Side-chain swaps in a minibinder against an elongation factor EFG domain-containing protein

The target was an elongation factor EFG domain-containing protein, or possibly one domain of it, with this sequence: MDVDTITAGDLFIVAGIEEVEVGDTLADSENPVALPRLEVDEPVLRMSFSVNTSPFAGREGDYVTSRHLRDRLAREVLGNVSIKLRDTDSPDVIEVAGRGELQLAVLIENMRREGYELQVSRPEVITREVDGKTHEPFERGTVDVPDEYVGAVTQALAPRRGRIVDMRQGDPGRTIMHFHAPSRGLIGFRSLLLTVTRGTALVHQSFAGFDAWAGEVPHRMGGAMIADRIGPVTAYALDNLQLRGTLFVEPGDEVYEGMVVGECARSEEMVVNAVRAKEKTNIRTHSHDDGVKLAAPVIHSLESAIEWIADDELVEITPKSIRIRKRWLGLEDRRRANKKG

The starting minibinder, 93 residues long, had this sequence: FSNSKRPGEIVESVQIVFAAENGKPLKFLEYKATEVLKKIRKAVADLELTDDGLEKLKRQIAKSIETGDGKKFIIDSKKYGKIEVFTQVFFEP

The site on the target comprised a helical stretch from Asp147 to Ala158, a loop at Arg161 and Gly162, and a strand running through Arg163, Ile164 and Met167, with Thr175 and the segment around Ala212 nearby. In the starting design, the binder's first strand placed Ser13 in a hydrogen bond with Arg163 and Val17 against Met167, while Gln15 lay against Arg163 and Ile164 and hydrogen-bonded to the Ile164 backbone. A binder loop brought Lys24 and Pro25 to the Asp147 end of the site. On the second strand, Phe28 touched Ile164 and Met167, and Glu30 formed a salt bridge with Arg163. The fourth strand laid Phe86, Gln88 and Phe90 along the target from Gly151 to Arg163, and the binder's Asn3 hydrogen-bonded to Arg161.

Every statement about binding here rested on computed assessments of predicted structures, with nothing measured.

Trial 1. Swapping lysine 71 to leucine, on the binder's third strand, was predicted to strengthen binding. Neither side chain had a consistent contact with the target. Elsewhere, the binder's Ser13 lost its hydrogen bond to Arg163, and its Arg6 came close to the like charge of the target's Arg161. Neither change looked favorable, so the contacts did not explain the gain. Leu71 was carried forward.

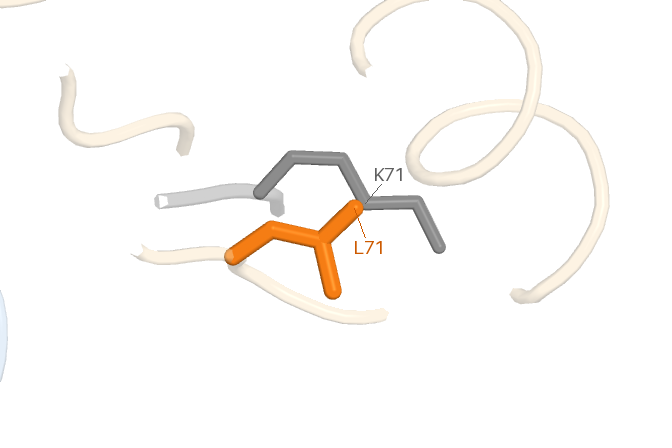
Lysine 71 to leucine, with the old side chain in gray and the new in orange; target residues, blue in the close-ups, were too distant to be drawn here. Throughout, dashed lines are the polar contacts of just the one model drawn; only those that persist from model to model count as bonds in the text.

Trial 2. With proline 25 changed to leucine, the design was predicted to bind more weakly than the best design so far. From its loop, the proline had rested against the target's Asp147, Val150, Met167 and Thr175, whereas the leucine variant could not be placed with confidence. Proline's compact ring restricts the backbone, and it may have held the loop in a shape that fitted this patch. Pro25 was retained.

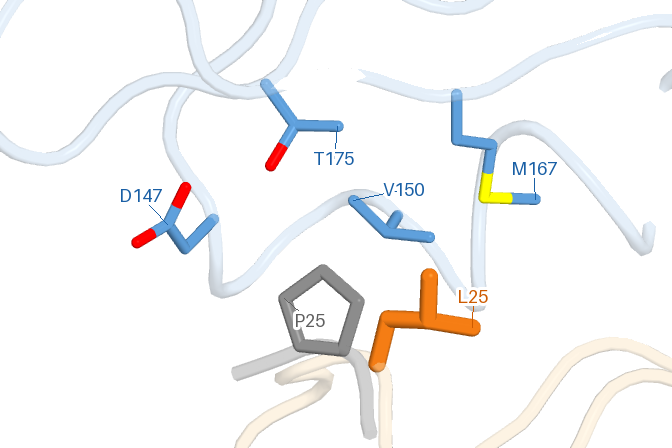
Proline 25 to leucine, with the target's Asp147, Val150, Met167 and Thr175.

Trial 3. Predicted affinity was much lower after the swap of phenylalanine 86 to alanine on the fourth strand. The ring had covered Gly151, Thr154 and Gln155 on the target's helix, and no reliable bound arrangement emerged without it. A glycine leaves an open patch on a helix where a broad side chain can lie, and alanine's methyl group was probably too small to fill that space. The swap was discarded.

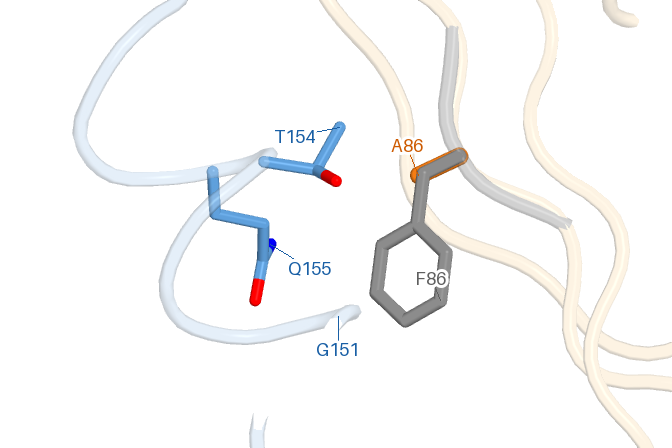
Phenylalanine 86 to alanine, with the variant laid onto the earlier design's pose beside the target's Gly151, Thr154 and Gln155.

Trial 4. Changing phenylalanine 91 to asparagine, further along the same strand, was predicted to weaken binding. Phe91 had leaned on the target's Arg161, and the placement of the variant was uncertain. An aromatic ring can lie against either the hydrocarbon stem or the flat charged end of arginine, a surface that a short polar amide presumably could not supply. Phe91 stayed.

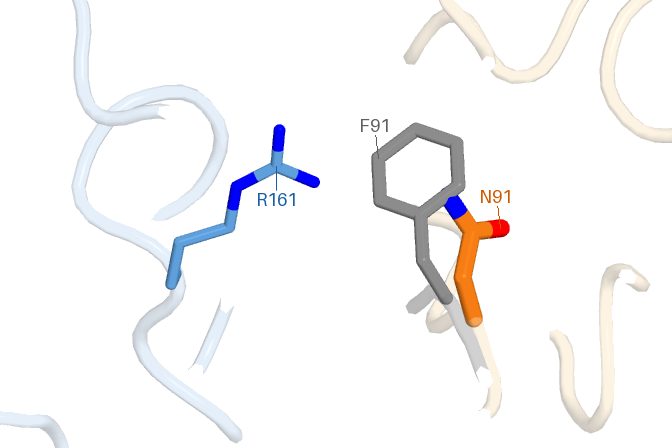
Phenylalanine 91 to asparagine, beside the target's Arg161.

Trial 5. The swap of valine 17 to tryptophan, on the first strand, gave a design predicted to bind far more weakly. Valine had only grazed the target's Thr154, Ile164 and Met167, and the tryptophan variant had no dependable pose. Such light contact need not mean that much room is free, and the large indole may have held the two surfaces apart. Val17 was kept.

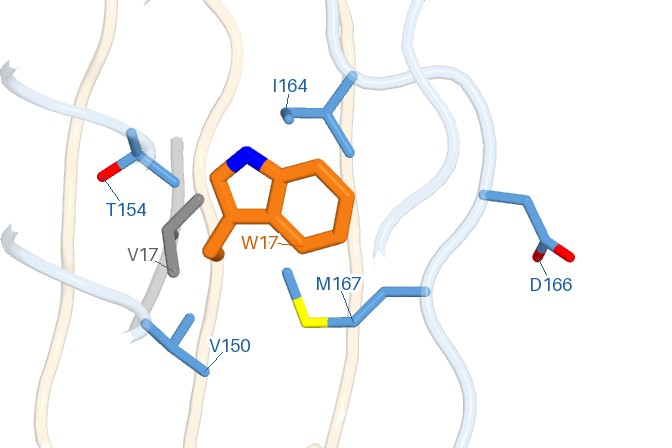
Valine 17 to tryptophan, among the target's Val150, Thr154, Ile164, Asp166 and Met167.

Trial 6. Swapping glutamine 15 to tyrosine, also on the first strand, was predicted to weaken binding greatly. Glutamine had both touched the target's Ile164 and hydrogen-bonded to its backbone, while the tyrosine complex could not be modelled confidently. A flexible amide suits the exposed backbone of a strand, and a bulky ring probably could not reproduce that geometry, despite its hydroxyl. The swap was not adopted.

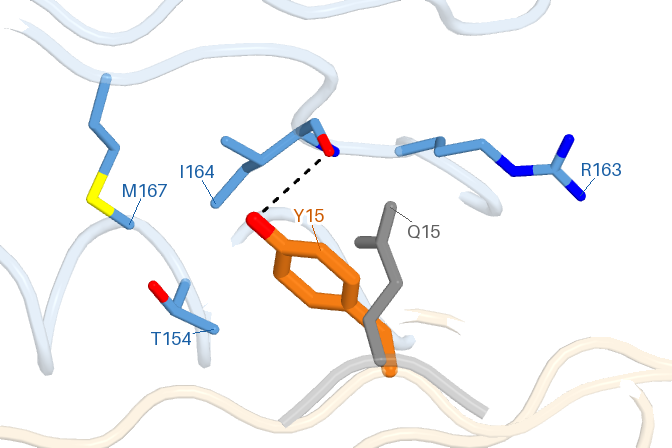
Glutamine 15 to tyrosine, with the target's Thr154, Arg163, Ile164 and Met167.

Trial 7. Predicted affinity was about the same with phenylalanine 90 changed to histidine on the fourth strand. Phenylalanine had contacted the target's Gly162 and Arg163. Histidine kept only the Arg163 contact, while elsewhere the binder's Lys24 came against Asp147. A smaller, more polar ring thus seemed adequate here, but it brought no advantage, and Phe90 remained.

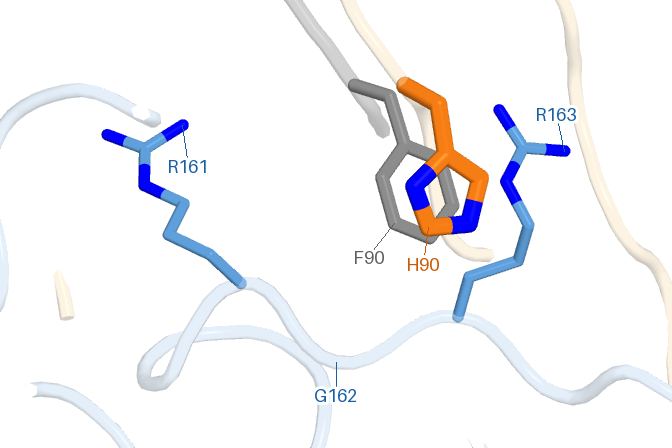
Phenylalanine 90 to histidine, near the target's Arg161, Gly162 and Arg163.

Trial 8. Changing phenylalanine 86 to methionine lowered the predicted affinity. The ring's contacts with the target's Gly151, Thr154 and Gln155 gave way to a pose too uncertain to interpret. Methionine is hydrophobic and fairly large, but also narrow and flexible, which suggested that shape mattered against this helix as well as nonpolar character. The best design so far kept Phe86.

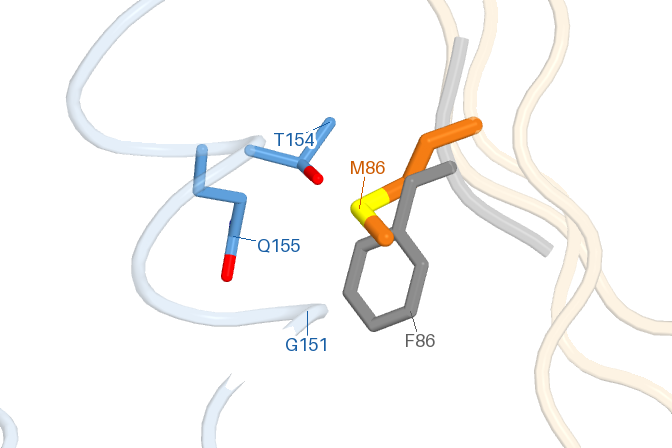
Phenylalanine 86 to methionine, with the target's Gly151, Thr154 and Gln155.

Trial 9. After the swap of alanine 19 to leucine on the first strand, the design was predicted to bind more tightly. Alanine had made no lasting contact, whereas leucine reached Val150 on the target's helix. The longer side chain probably buried nonpolar surface that a methyl group had left uncovered. Leu19 joined Leu71 in the best design so far.

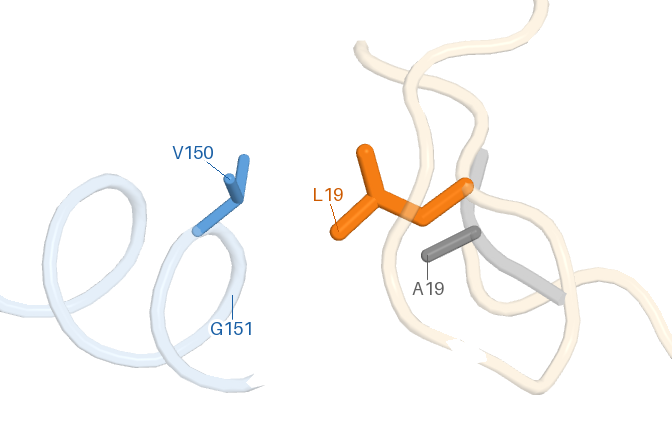
Alanine 19 to leucine, beside the target's Val150 and Gly151.

Trial 10. Swapping phenylalanine 91 to tyrosine left predicted binding essentially unchanged. Both rings lay against the target's Arg161. Taken with the asparagine result, this suggested that the aromatic face was the useful feature and that an added hydroxyl mattered little. The swap was not carried forward.

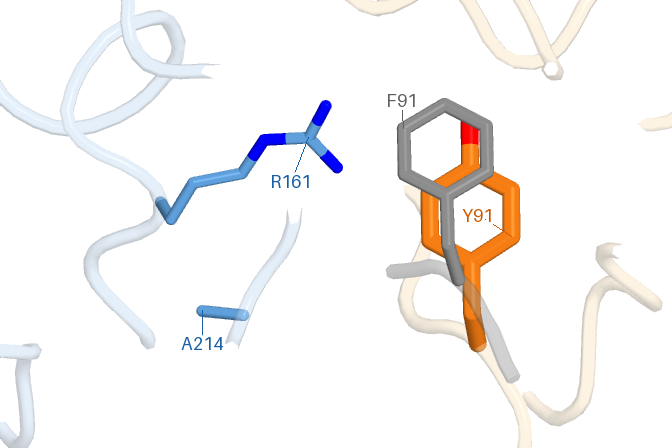
Phenylalanine 91 to tyrosine, with the target's Arg161 and Ala214.

Trial 11. With glutamine 15 changed to valine, predicted affinity was far lower. Glutamine had lain against the target's Arg163 and Ile164 and bonded to the Ile164 backbone, but valine merely brushed Ile164. Other binder residues shifted too: Phe28 gained contact with Met167, Gln88 traded Ala158 for Ile164, and Val17 lost Thr154. Although valine suits a strand, its side chain is short and cannot hydrogen-bond, which likely accounted for the loss. Gln15 was retained.

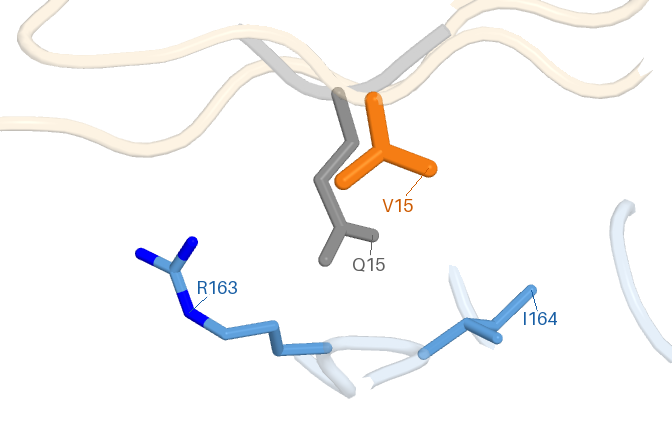
Glutamine 15 to valine, beside the target's Arg163 and Ile164.

Trial 12. The swap of serine 2 to threonine made no appreciable difference to predicted affinity. Neither residue, in the loop at the binder's amino terminus, engaged the target consistently, so the extra methyl group apparently had nothing to act on. Ser2 stayed.

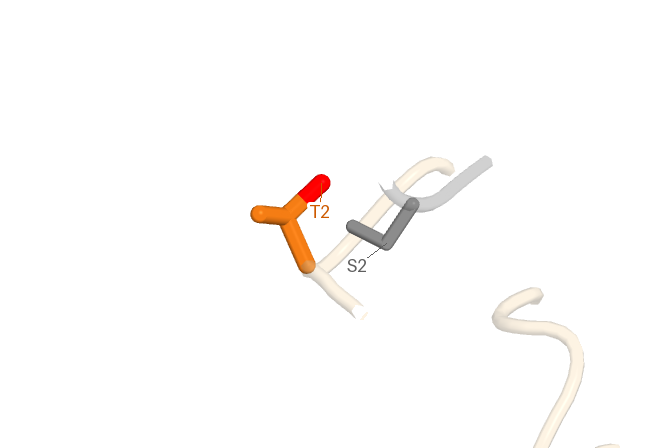
Serine 2 to threonine, with the old binder laid onto the new pose and no target residue near enough to be drawn.

Trial 13. Changing phenylalanine 86 to asparagine was predicted to weaken binding. Asparagine still touched the target's Thr154 and formed a hydrogen bond with Gln155, but it no longer covered Gly151. The binder's Lys72 also came against Gln155, while its Val17 lost Thr154. The new polar contact seemingly did not repay the loss of the broad ring, in keeping with the alanine and methionine results. The swap was dropped.

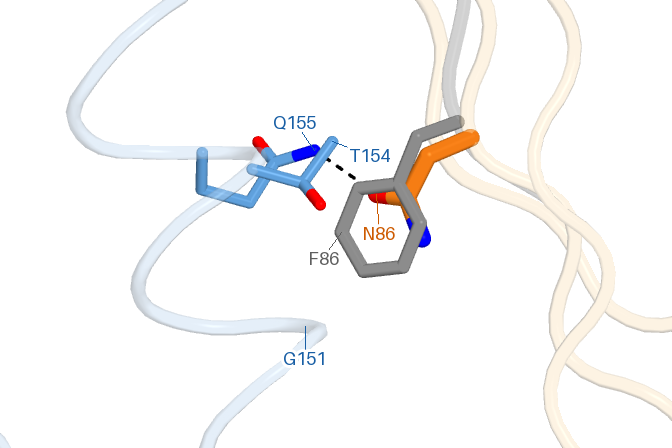
Phenylalanine 86 to asparagine, with the target's Gly151, Thr154 and Gln155.

Trial 14. A design carrying the swap of glutamine 15 to isoleucine was predicted to bind much more weakly. It yielded no trustworthy pose to compare with glutamine's contacts at the target's Arg163 and Ile164. Isoleucine, valine and tyrosine differ in size and shape but all lack the amide, which pointed to the hydrogen bond with the Ile164 backbone as their shared loss. Gln15 was again kept.

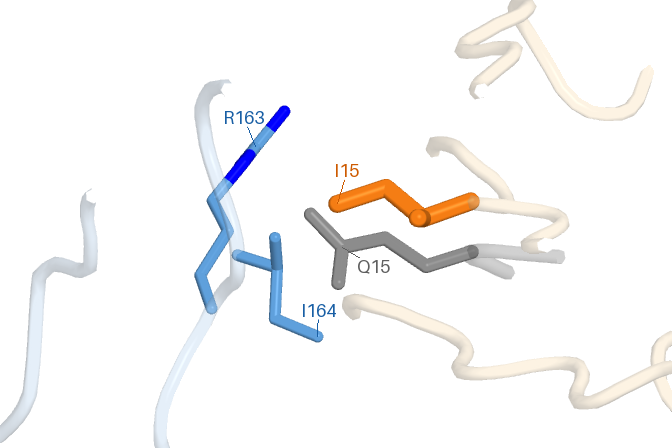
Glutamine 15 to isoleucine, near the target's Arg163 and Ile164.

Trial 15. Predicted affinity was lower after the swap of serine 13 to tryptophan on the first strand. Serine had scarcely reached the target's Arg163, and tryptophan settled against it, but the binder's Pro93 lost its contact with Ala212. Accommodating the indole may have cost more elsewhere than it gained locally, although the contacts did not establish this. Ser13 remained.

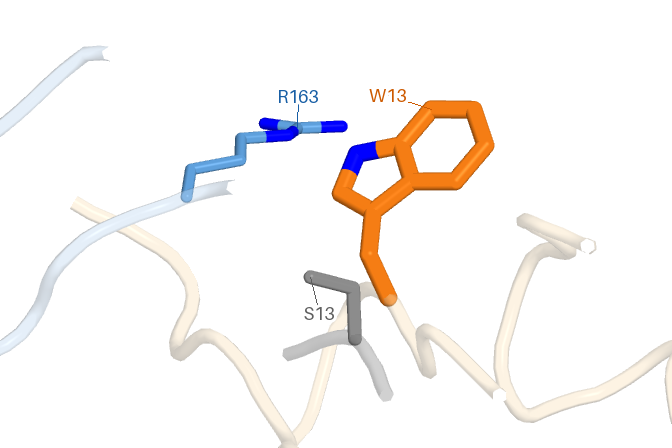
Serine 13 to tryptophan, beside the target's Arg163.

Trial 16. Swapping phenylalanine 28 to leucine, on the second strand, was predicted to strengthen binding. Both side chains rested on the target's Ile164, and the one new interaction lay elsewhere, in a salt bridge from the binder's Lys24 to Asp147. The smaller residue may have preserved the nonpolar contact while letting the neighboring loop settle differently. Leu28 was carried forward.

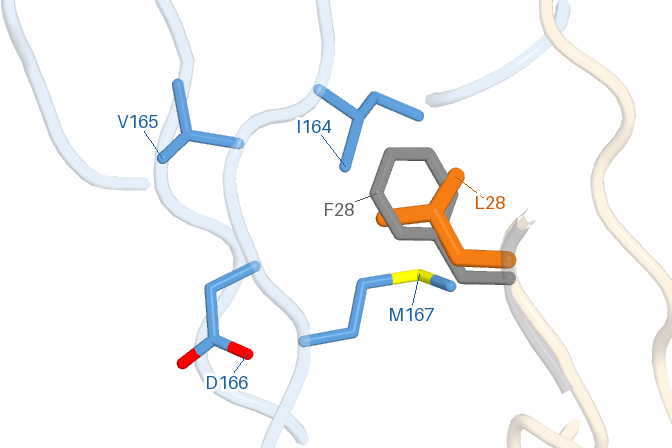
Phenylalanine 28 to leucine, with the target's Ile164, Val165, Asp166 and Met167.

The best design overall combined lysine 71 to leucine, alanine 19 to leucine and phenylalanine 28 to leucine. It was predicted to bind far more tightly than the starting design, and its interface was modelled with confidence. Its sequence was: FSNSKRPGEIVESVQIVFLAENGKPLKLLEYKATEVLKKIRKAVADLELTDDGLEKLKRQIAKSIETGDGLKFIIDSKKYGKIEVFTQVFFEP

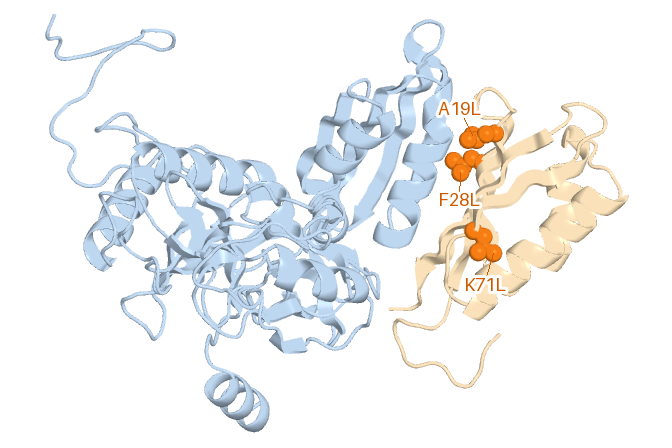
The whole final complex, with the target in pale blue, the binder in pale orange and the side chains that differ from the start as orange spheres.

Taken together, the predictions favored a binder that covered the target's helix and strand with well-fitted nonpolar side chains while hydrogen-bonding to exposed backbone. The clearest preferences were for glutamine at binder position 15, bonded to the Ile164 backbone, and phenylalanine at 86, spread over Gly151, Thr154 and Gln155. Around them, the models favored a compact valine at 17, proline at 25, leucine at 19 to reach Val150, and leucine at 28 against Ile164. Leucine was also preferred at 71, for no evident reason at the interface. Rings suited the target's arginines, with phenylalanine or histidine at 90 against Arg163 and phenylalanine or tyrosine at 91 against Arg161. The final model also held salt bridges from the binder's Lys24 to Asp147 and Glu30 to Arg163, and a hydrogen bond from Gln88 to the Gly162 backbone, though no swap tested those positions. The predictions argued against giving up the amide at 15, the proline at 25 or the rings at 86 and 91, and against introducing the bulk of tryptophan at 13 or 17.